# Designing a minibinder against a Chitinophagaceae DUF4142 domain-containing protein

Target sequence: MKKMKLLFAAASLALVFSACDKDNDNTNDVGVESSNPNDVNFALQASNSNTMEIILGRLAASMATNTGVRTFGQMMVTEHTPAQAQLQTAANNAHLAVSLDSSAAISARTSLMQLSGRAFDSAYITMQVQGHTQTLQLLQTEVAGGASPSLKGYASAQIPVVTEHLRIADSLRRNL

Starting binder: MKTAAEKIEEAIRKYGGNPLNQFLAMLYVALKDDDVKLDDIKKYLKGFPDREREPFEDFFEDFFERRRR

Co-folded model of the target and the binder:
Amino acid sequence: MKKMKLLFAAASLALVFSACDKDNDNTNDVGVESSNPNDVNFALQASNSNTMEIILGRLAASMATNTGVRTFGQMMVTEHTPAQAQLQTAANNAHLAVSLDSSAAISARTSLMQLSGRAFDSAYITMQVQGHTQTLQLLQTEVAGGASPSLKGYASAQIPVVTEHLRIADSLRRNL
Amino acid sequence: MKTAAEKIEEAIRKYGGNPLNQFLAMLYVALKDDDVKLDDIKKYLKGFPDREREPFEDFFEDFFERRRR
Repeated sequence: MKKMKLLFAAASLALVFSACDKDNDNTNDVGVESSNPNDVNFALQASNSNTMEIILGRLAASMATNTGVRTFGQMMVTEHTPAQAQLQTAANNAHLAVSLDSSAAISARTSLMQLSGRAFDSAYITMQVQGHTQTLQLLQTEVAGGASPSLKGYASAQIPVVTEHLRIADSLRRNL
Repeated sequence: MKTAAEKIEEAIRKYGGNPLNQFLAMLYVALKDDDVKLDDIKKYLKGFPDREREPFEDFFEDFFERRRR
């Protein structure tokens, strides 16, 4: 005999006991940020930038032959790791989920690993000059056009850091 | 057989349109193929924004110079 397909039986019986305190369910919206398309693009692109600098920085710290380039690589790891954490906090405050995407960084790493010596050092530091130039523009665009105070605050705080990174990278590039 | 220009264009299509990805695409092709010359690369570097172009031009000029010994 043909039987009918059971349709959805949504039996919601819930003894819902939450230890959660609901005071501030009516939470003052002062702490709730809005976001705009600039904030979304910024959070994604800044996360990709930090991920690139961490992954490639580790590579340079181990493979670079120029001492300045090796030290620069370690600095990228040391400074962009906490920057990524701060970005995630700022994105969370703006109610934006930012997934890590390492694919571009892994591809760049694979290309750089085929080099050694001066060719490696020069390619890496050339990428650092260009990458930090783009990131500086990205940060400035967020400060000017973003809506999220947390993401704009992150961007504003990173501008002097990235400016100094760019200055050091360009000096290393010219002196290789 | 593909020309140097066809190899570069194919790599650029694969890696997308920003200057960093285009730099990596051109570097990949230059590493794999000795028939790729500086002039083949410079053709594509002319499409880069002016402020980003010089570091990449300097890199490839040095890269090809050292490859010749």

All structures and binding effects described here are inferred by computation, not measured.

## Trial 1

What does L27E, in the binder's second helix, do to the starting design?

Prediction: The mutation is expected to hurt. It trades a hydrophobic side chain for a charged one, but neither version settles into a reliable pose on the target, so contacts cannot explain the loss. The starting design remains the reference, the best design so far.

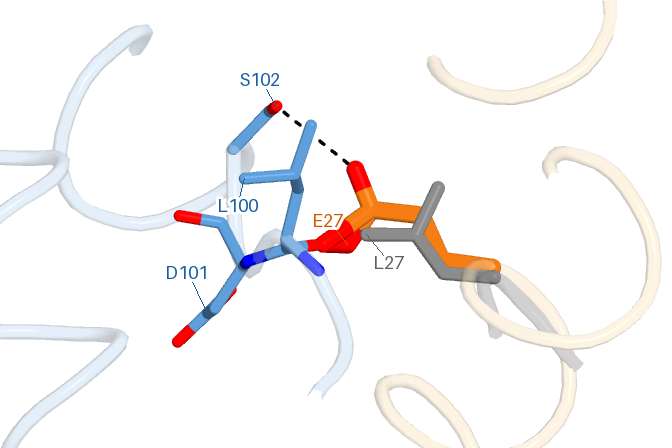
L27E near target L100, D101 and S102, with the old binder laid onto the new pose; the old side chain is gray, the new one orange and the target's residues blue. Throughout, dashed lines are the polar contacts of just the one model drawn; the description keeps to bonds found in a majority of the models.

## Trial 2

How does R66V, in the binder's fourth helix, compare with the reference?

Prediction: Predicted binding is essentially unchanged. The short, uncharged valine makes no consistent contact with the target, and the reference's placement is too uncertain to show what the arginine does. R66 stays.

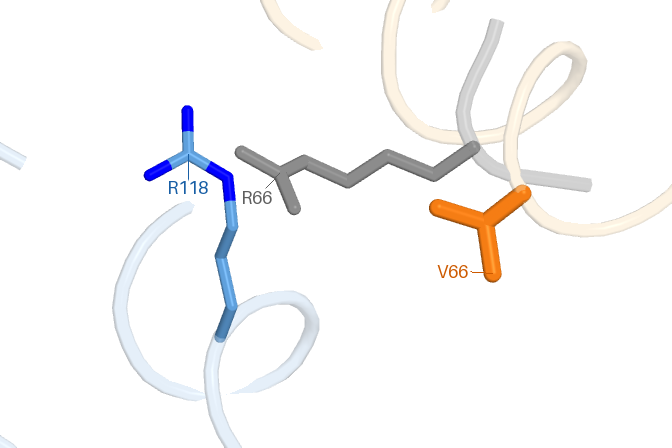
R66V with target R118.

## Trial 3

What follows from L20T in the binder's second helix?

Prediction: This mutation is predicted to be neutral. Threonine is smaller and more polar than leucine, but with no dependable pose for either design, the result says little about what this position needs. L20 is kept.

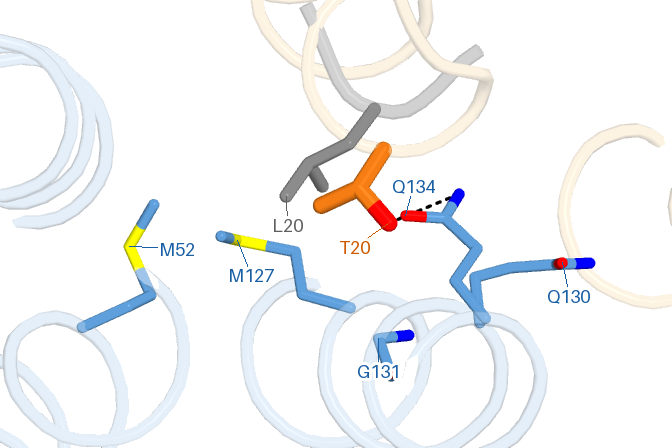
L20T with target M52, M127, Q130, G131 and Q134.

## Trial 4

What is the effect of P55L in the binder's fourth helix?

Prediction: Predicted affinity rises sharply. Where the proline design has no well-defined placement, L55 now lies against target T126, V129, Q130 and R173. Leucine probably covers the valine and the nonpolar portions of its neighbors, and it also restores a backbone NH that proline lacks, which may steady the helix. The P55L design becomes the reference.

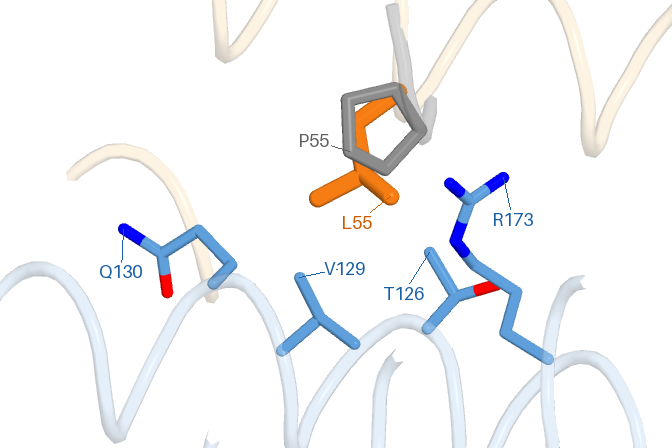
P55L with target T126, V129, Q130 and R173.

## Trial 5

How does the design respond to F23T in its second helix?

Prediction: F23T is predicted to be strongly deleterious. The phenylalanine rests on target T126 and M127, whereas threonine keeps no stable contact. Binder F59 picks up T126, but the salt bridge from binder D58 to target R173 disappears. The ring seems to supply hydrophobic surface that a small polar residue cannot replace, and F23 stays.

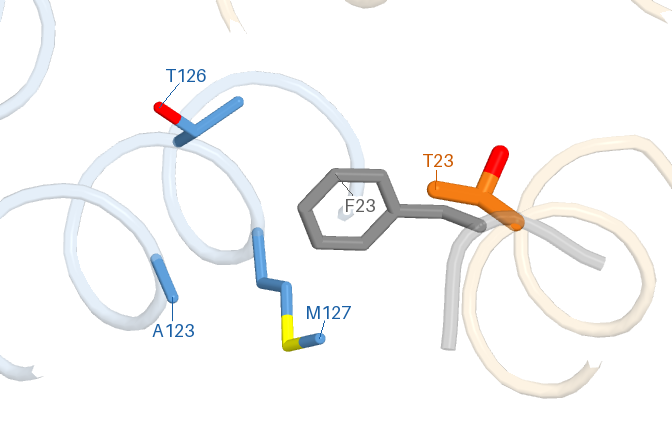
F23T with target A123, T126 and M127.

## Trial 6

What happens with F56N, in the binder's fourth helix?

Prediction: Predicted binding is improved. F56 leans on target T126 and Q130, while asparagine only grazes Q130. Elsewhere, binder F23 gains target A123 and Q130, and binder N18 reaches Q134, although binder L31 leaves L115. Removing one ring may let the other, F23, seat more fully on the target helix. The reference is now P55L/F56N.

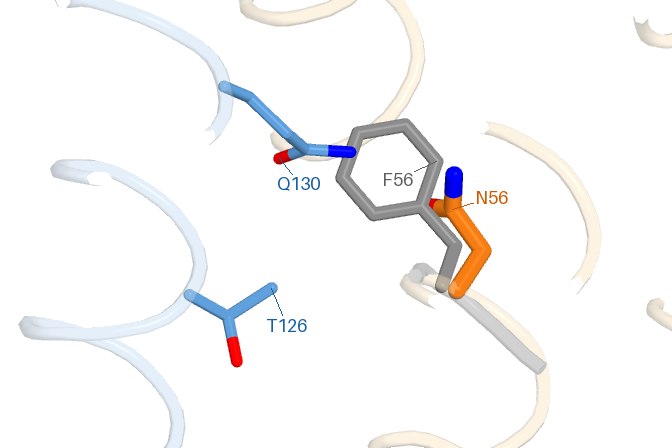
F56N with target T126 and Q130.

## Trial 7

What does N56A do at the same binder position?

Prediction: It is predicted to destabilize the complex substantially. Alanine, like asparagine, only brushes target Q130, so the direct contacts do not account for the difference. Binder L20 gains Q130 and binder F23 loses A123, suggesting a shift in seating. Small size alone is evidently not enough here; asparagine's polar amide may matter, and it is retained.

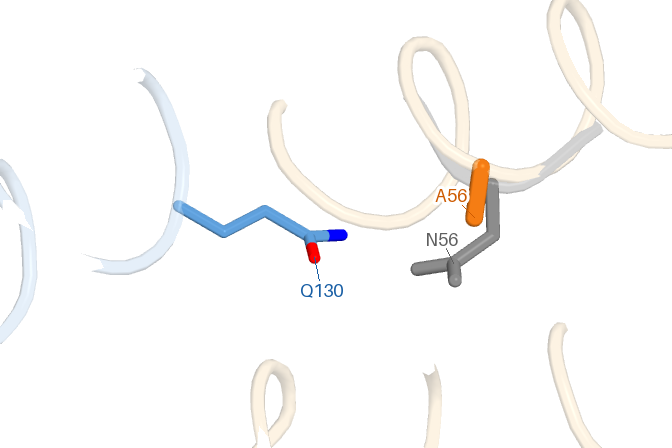
N56A with target Q130.

## Trial 8

How does F59V, in the binder's fourth helix, fare?

Prediction: Predicted affinity falls steeply. F59 covers target S122 and A123, and with valine the binder no longer has a well-defined pose. These small target residues probably leave room for a broad ring, a space that valine is too short to fill. The reference keeps F59.

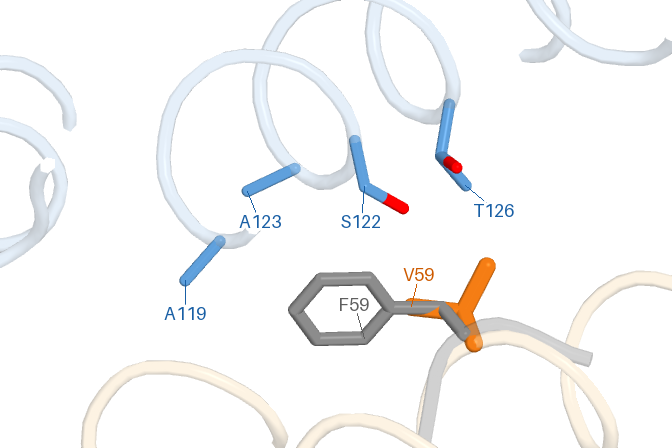
F59V, with the variant laid onto the earlier design's pose, beside target A119, S122, A123 and T126.

## Trial 9

What is the outcome of L55D in the binder's fourth helix?

Prediction: The mutation is expected to hurt badly. Leucine touches target V129, Q130 and R173. Aspartate holds only R173, forming a salt bridge with it, and binder F23 also loses Q130. The charge pair apparently cannot make up for the lost nonpolar cover around V129, so L55 stays.

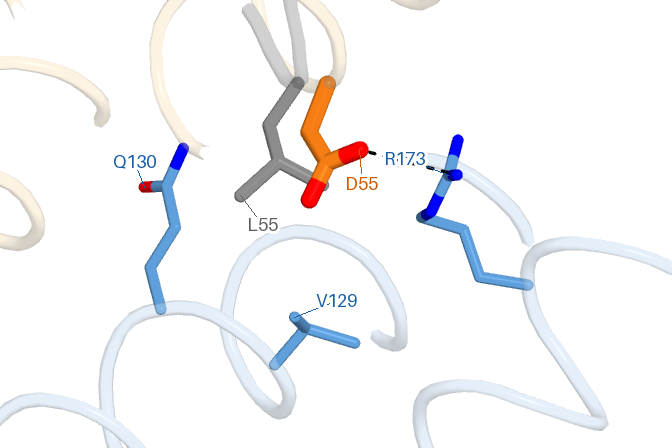
L55D with target V129, Q130 and R173.

## Trial 10

What does F23V do in the binder's second helix?

Prediction: Predicted binding is greatly reduced. In the reference, F23 spans target A123, T126, M127 and Q130; with valine, the binder's placement becomes uncertain. Together with the threonine result, this suggests that the site needs size and reach as well as hydrophobicity. The mutation is dropped.

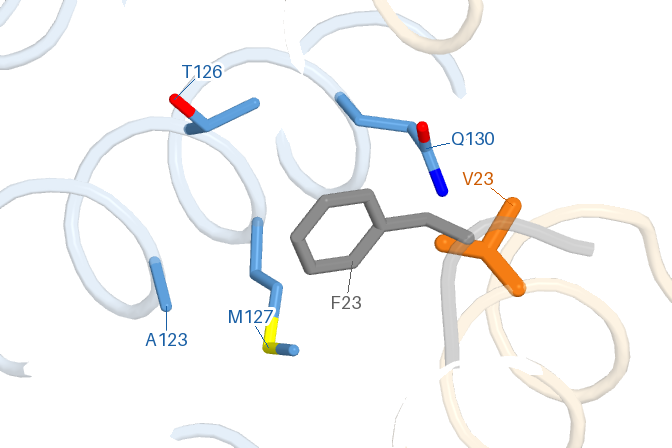
F23V with target A123, T126, M127 and Q130.

## Trial 11

How does L31F, in the binder's second helix, affect the complex?

Prediction: L31F is predicted to be highly deleterious. Leucine sits against target S111 and Q114, while the phenylalanine variant has no reliable pose. A wide, rigid ring may not fit this spot, though no trustworthy structure shows a clash. L31 remains.

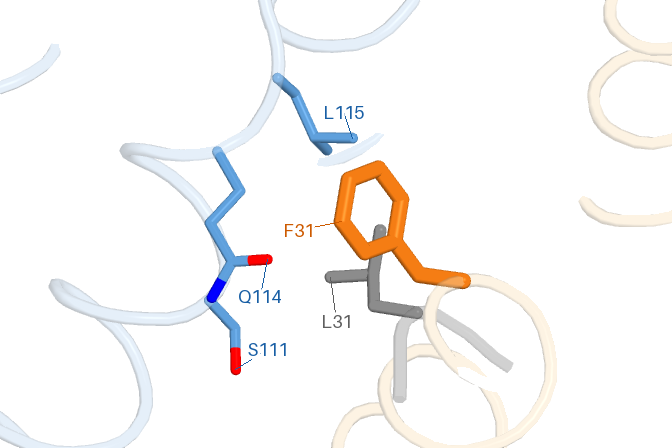
L31F with target S111, Q114 and L115.

## Trial 12

And L27F, one turn earlier in the same binder helix?

Prediction: Predicted affinity falls a long way. Leucine contacts target S111, and phenylalanine adds L115, A123 and M127. Binder L20 also gains M52 and Q130, and binder F59 gains T126, but binder F23 loses A123 and Q130. The new ring may crowd F23 out of its preferred seat, a cost that the extra contacts do not seem to repay. L27 is kept.

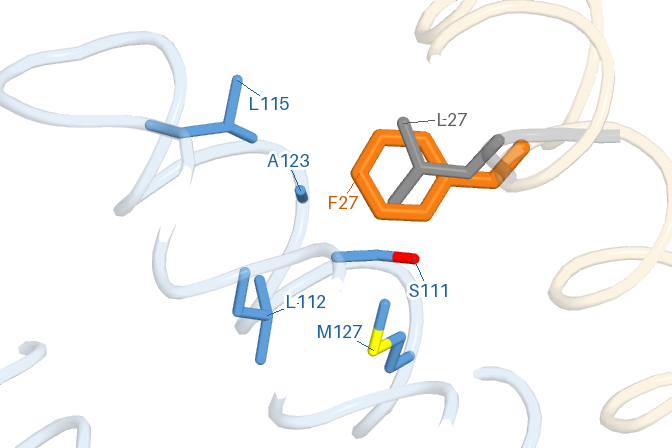
L27F with target S111, L112, L115, A123 and M127.

## Trial 13

What comes of L31K in the binder's second helix?

Prediction: The change is predicted to be about neutral. Lysine lies along target L115 in place of leucine's S111 and Q114, while binder N18 loses Q134 and binder L27 loses S111. Unlike phenylalanine, a flexible chain can presumably find another resting place and keep its charge in water. The reference does not change.

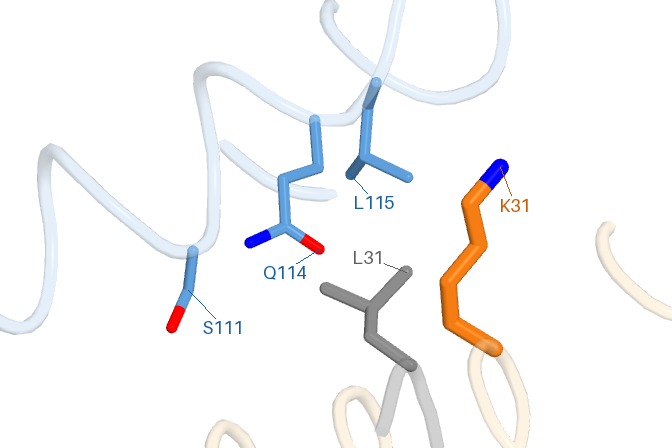
L31K with target S111, Q114 and L115.

## Trial 14

What is the effect of N18Q, in a loop of the binder?

Prediction: Predicted binding is practically unchanged. Asparagine rests against target Q134, and the longer glutamine only skims it. That contact therefore seems to contribute little, and the mutation is not carried forward.

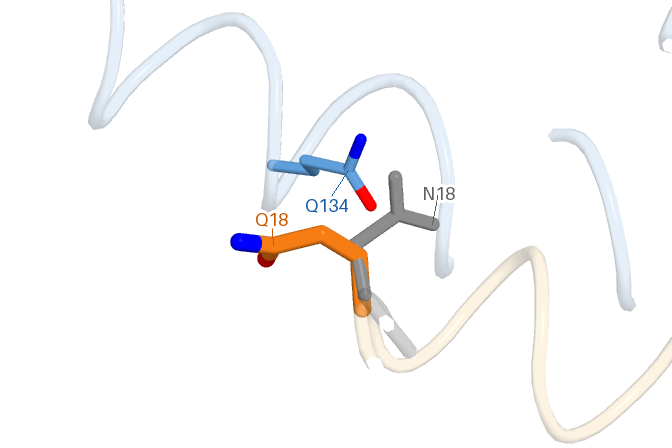
N18Q with target Q134.

## Trial 15

How does F59K, in the binder's fourth helix, compare with the reference?

Prediction: It is predicted to destabilize the complex severely. The ring's contact with target S122 and A123 gives way to an uncertain pose, as it does with valine. Lysine has length but lacks a flat nonpolar face, and its charge may be costly to bury. F59 stays.

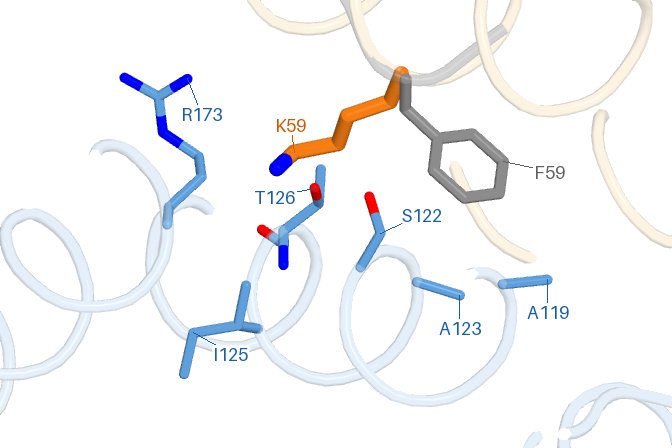
F59K, with the variant laid onto the earlier design's pose, beside target A119, S122, A123, I125, T126 and R173.

## Trial 16

What does N18S do in the binder's loop?

Prediction: This mutation is expected to help. Serine has only a slight touch on target Q134, where asparagine sits more closely. Glutamine loosens the same contact without any predicted benefit, so the contacts do not explain the gain; a small polar residue may simply suit the loop. N18S/P55L/F56N becomes the reference.

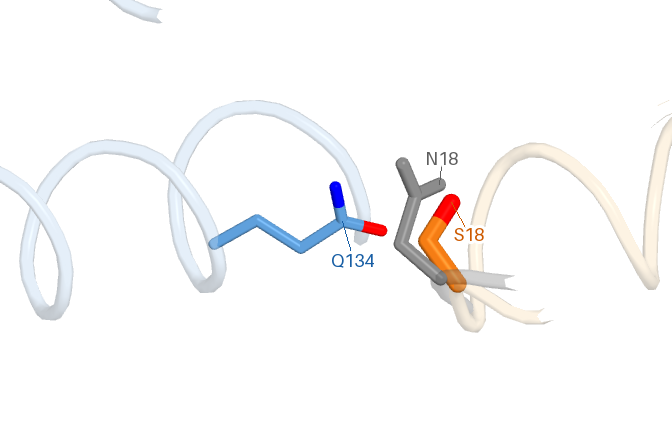
N18S with target Q134.

## Trial 17

How does the design respond to F23M in its second helix?

Prediction: Predicted binding is reduced. Methionine keeps target T126 and M127 but gives up the ring's contacts with A123 and Q130. Binder N56 gains a hydrogen bond to Q130, while binder D62 no longer lies against R118. A long nonpolar chain appears to replace more of the ring than threonine or valine does, but not its breadth. F23 is retained.

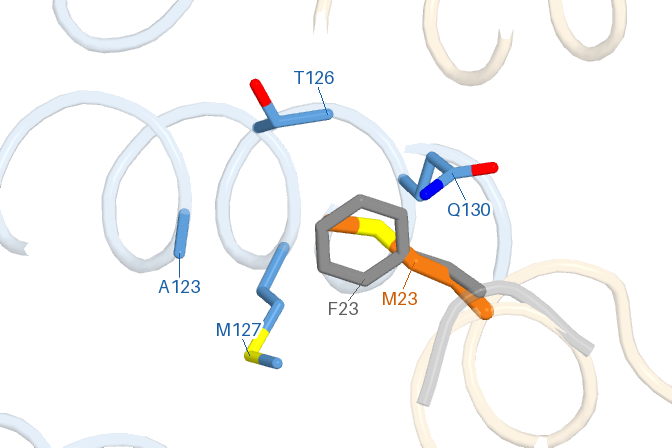
F23M with target A123, T126, M127 and Q130.

## Trial 18

What follows from R51E in the binder's fourth helix?

Prediction: Predicted affinity falls markedly. Arginine lightly touches target V129, T133 and D170, whereas glutamate makes no lasting contact, though binder L55 gains T126 and Q130. The charge reversal plausibly turns attraction to D170 into repulsion, which would explain why such a glancing residue matters. R51 stays.

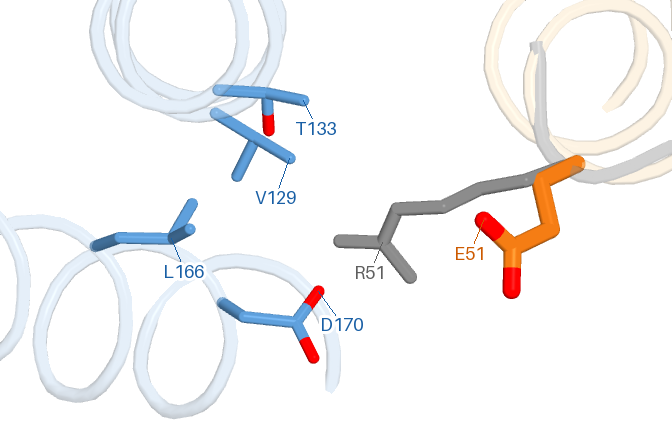
R51E with target V129, T133, L166 and D170.

## What the predictions favor

The best design is N18S/P55L/F56N, with a confidently modelled interface and predicted binding far better than that of the starting design.

Final binder: MKTAAEKIEEAIRKYGGSPLNQFLAMLYVALKDDDVKLDDIKKYLKGFPDRERELNEDFFEDFFERRRR

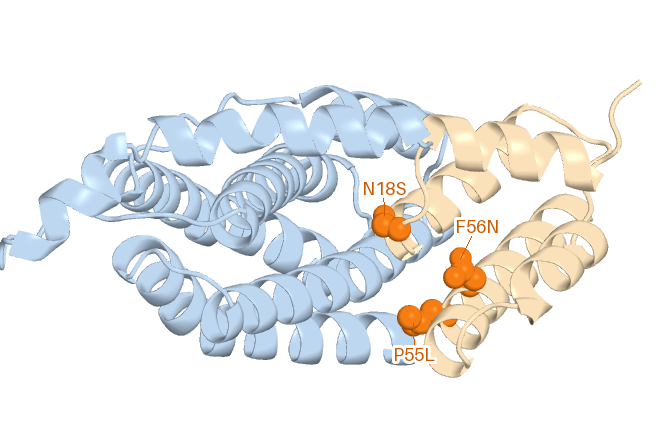
The whole final complex, with the target in pale blue, the binder in pale orange and the side chains that differ from the start as orange spheres.

The predictions favor nonpolar cover of the target helix running from S122 to Q130. Binder F23 lies across target A123, T126, M127 and Q130, and binder F59 over S122 and A123; both positions prefer phenylalanine to every replacement tried. Binder L55 meets target V129 and R173, where leucine is strongly favored over proline or aspartate.

Leucines along the binder's second helix extend this surface: L20 on target M127, L24 on A108 and M127, L27 on S111 and L115, and L31 on S111 and Q114. Leucine is the preferred residue tried at 27, while 31 also tolerates lysine.

Around this core, the predictions favor binder N56, S18 in the loop, and R51 near target D170. Binder D58 and D62 form salt bridges with target R173 and R118, respectively, though neither is tested by mutation. Binder R66 lies close to the like-charged R118, and its one replacement, made before a reliable pose emerges, is predicted to be neutral.

The changes to avoid, by these predictions, are removing the rings at binder positions 23 and 59, adding rings at 27 or 31, placing phenylalanine or alanine at 56, and introducing acidic side chains at 27, 51 or 55.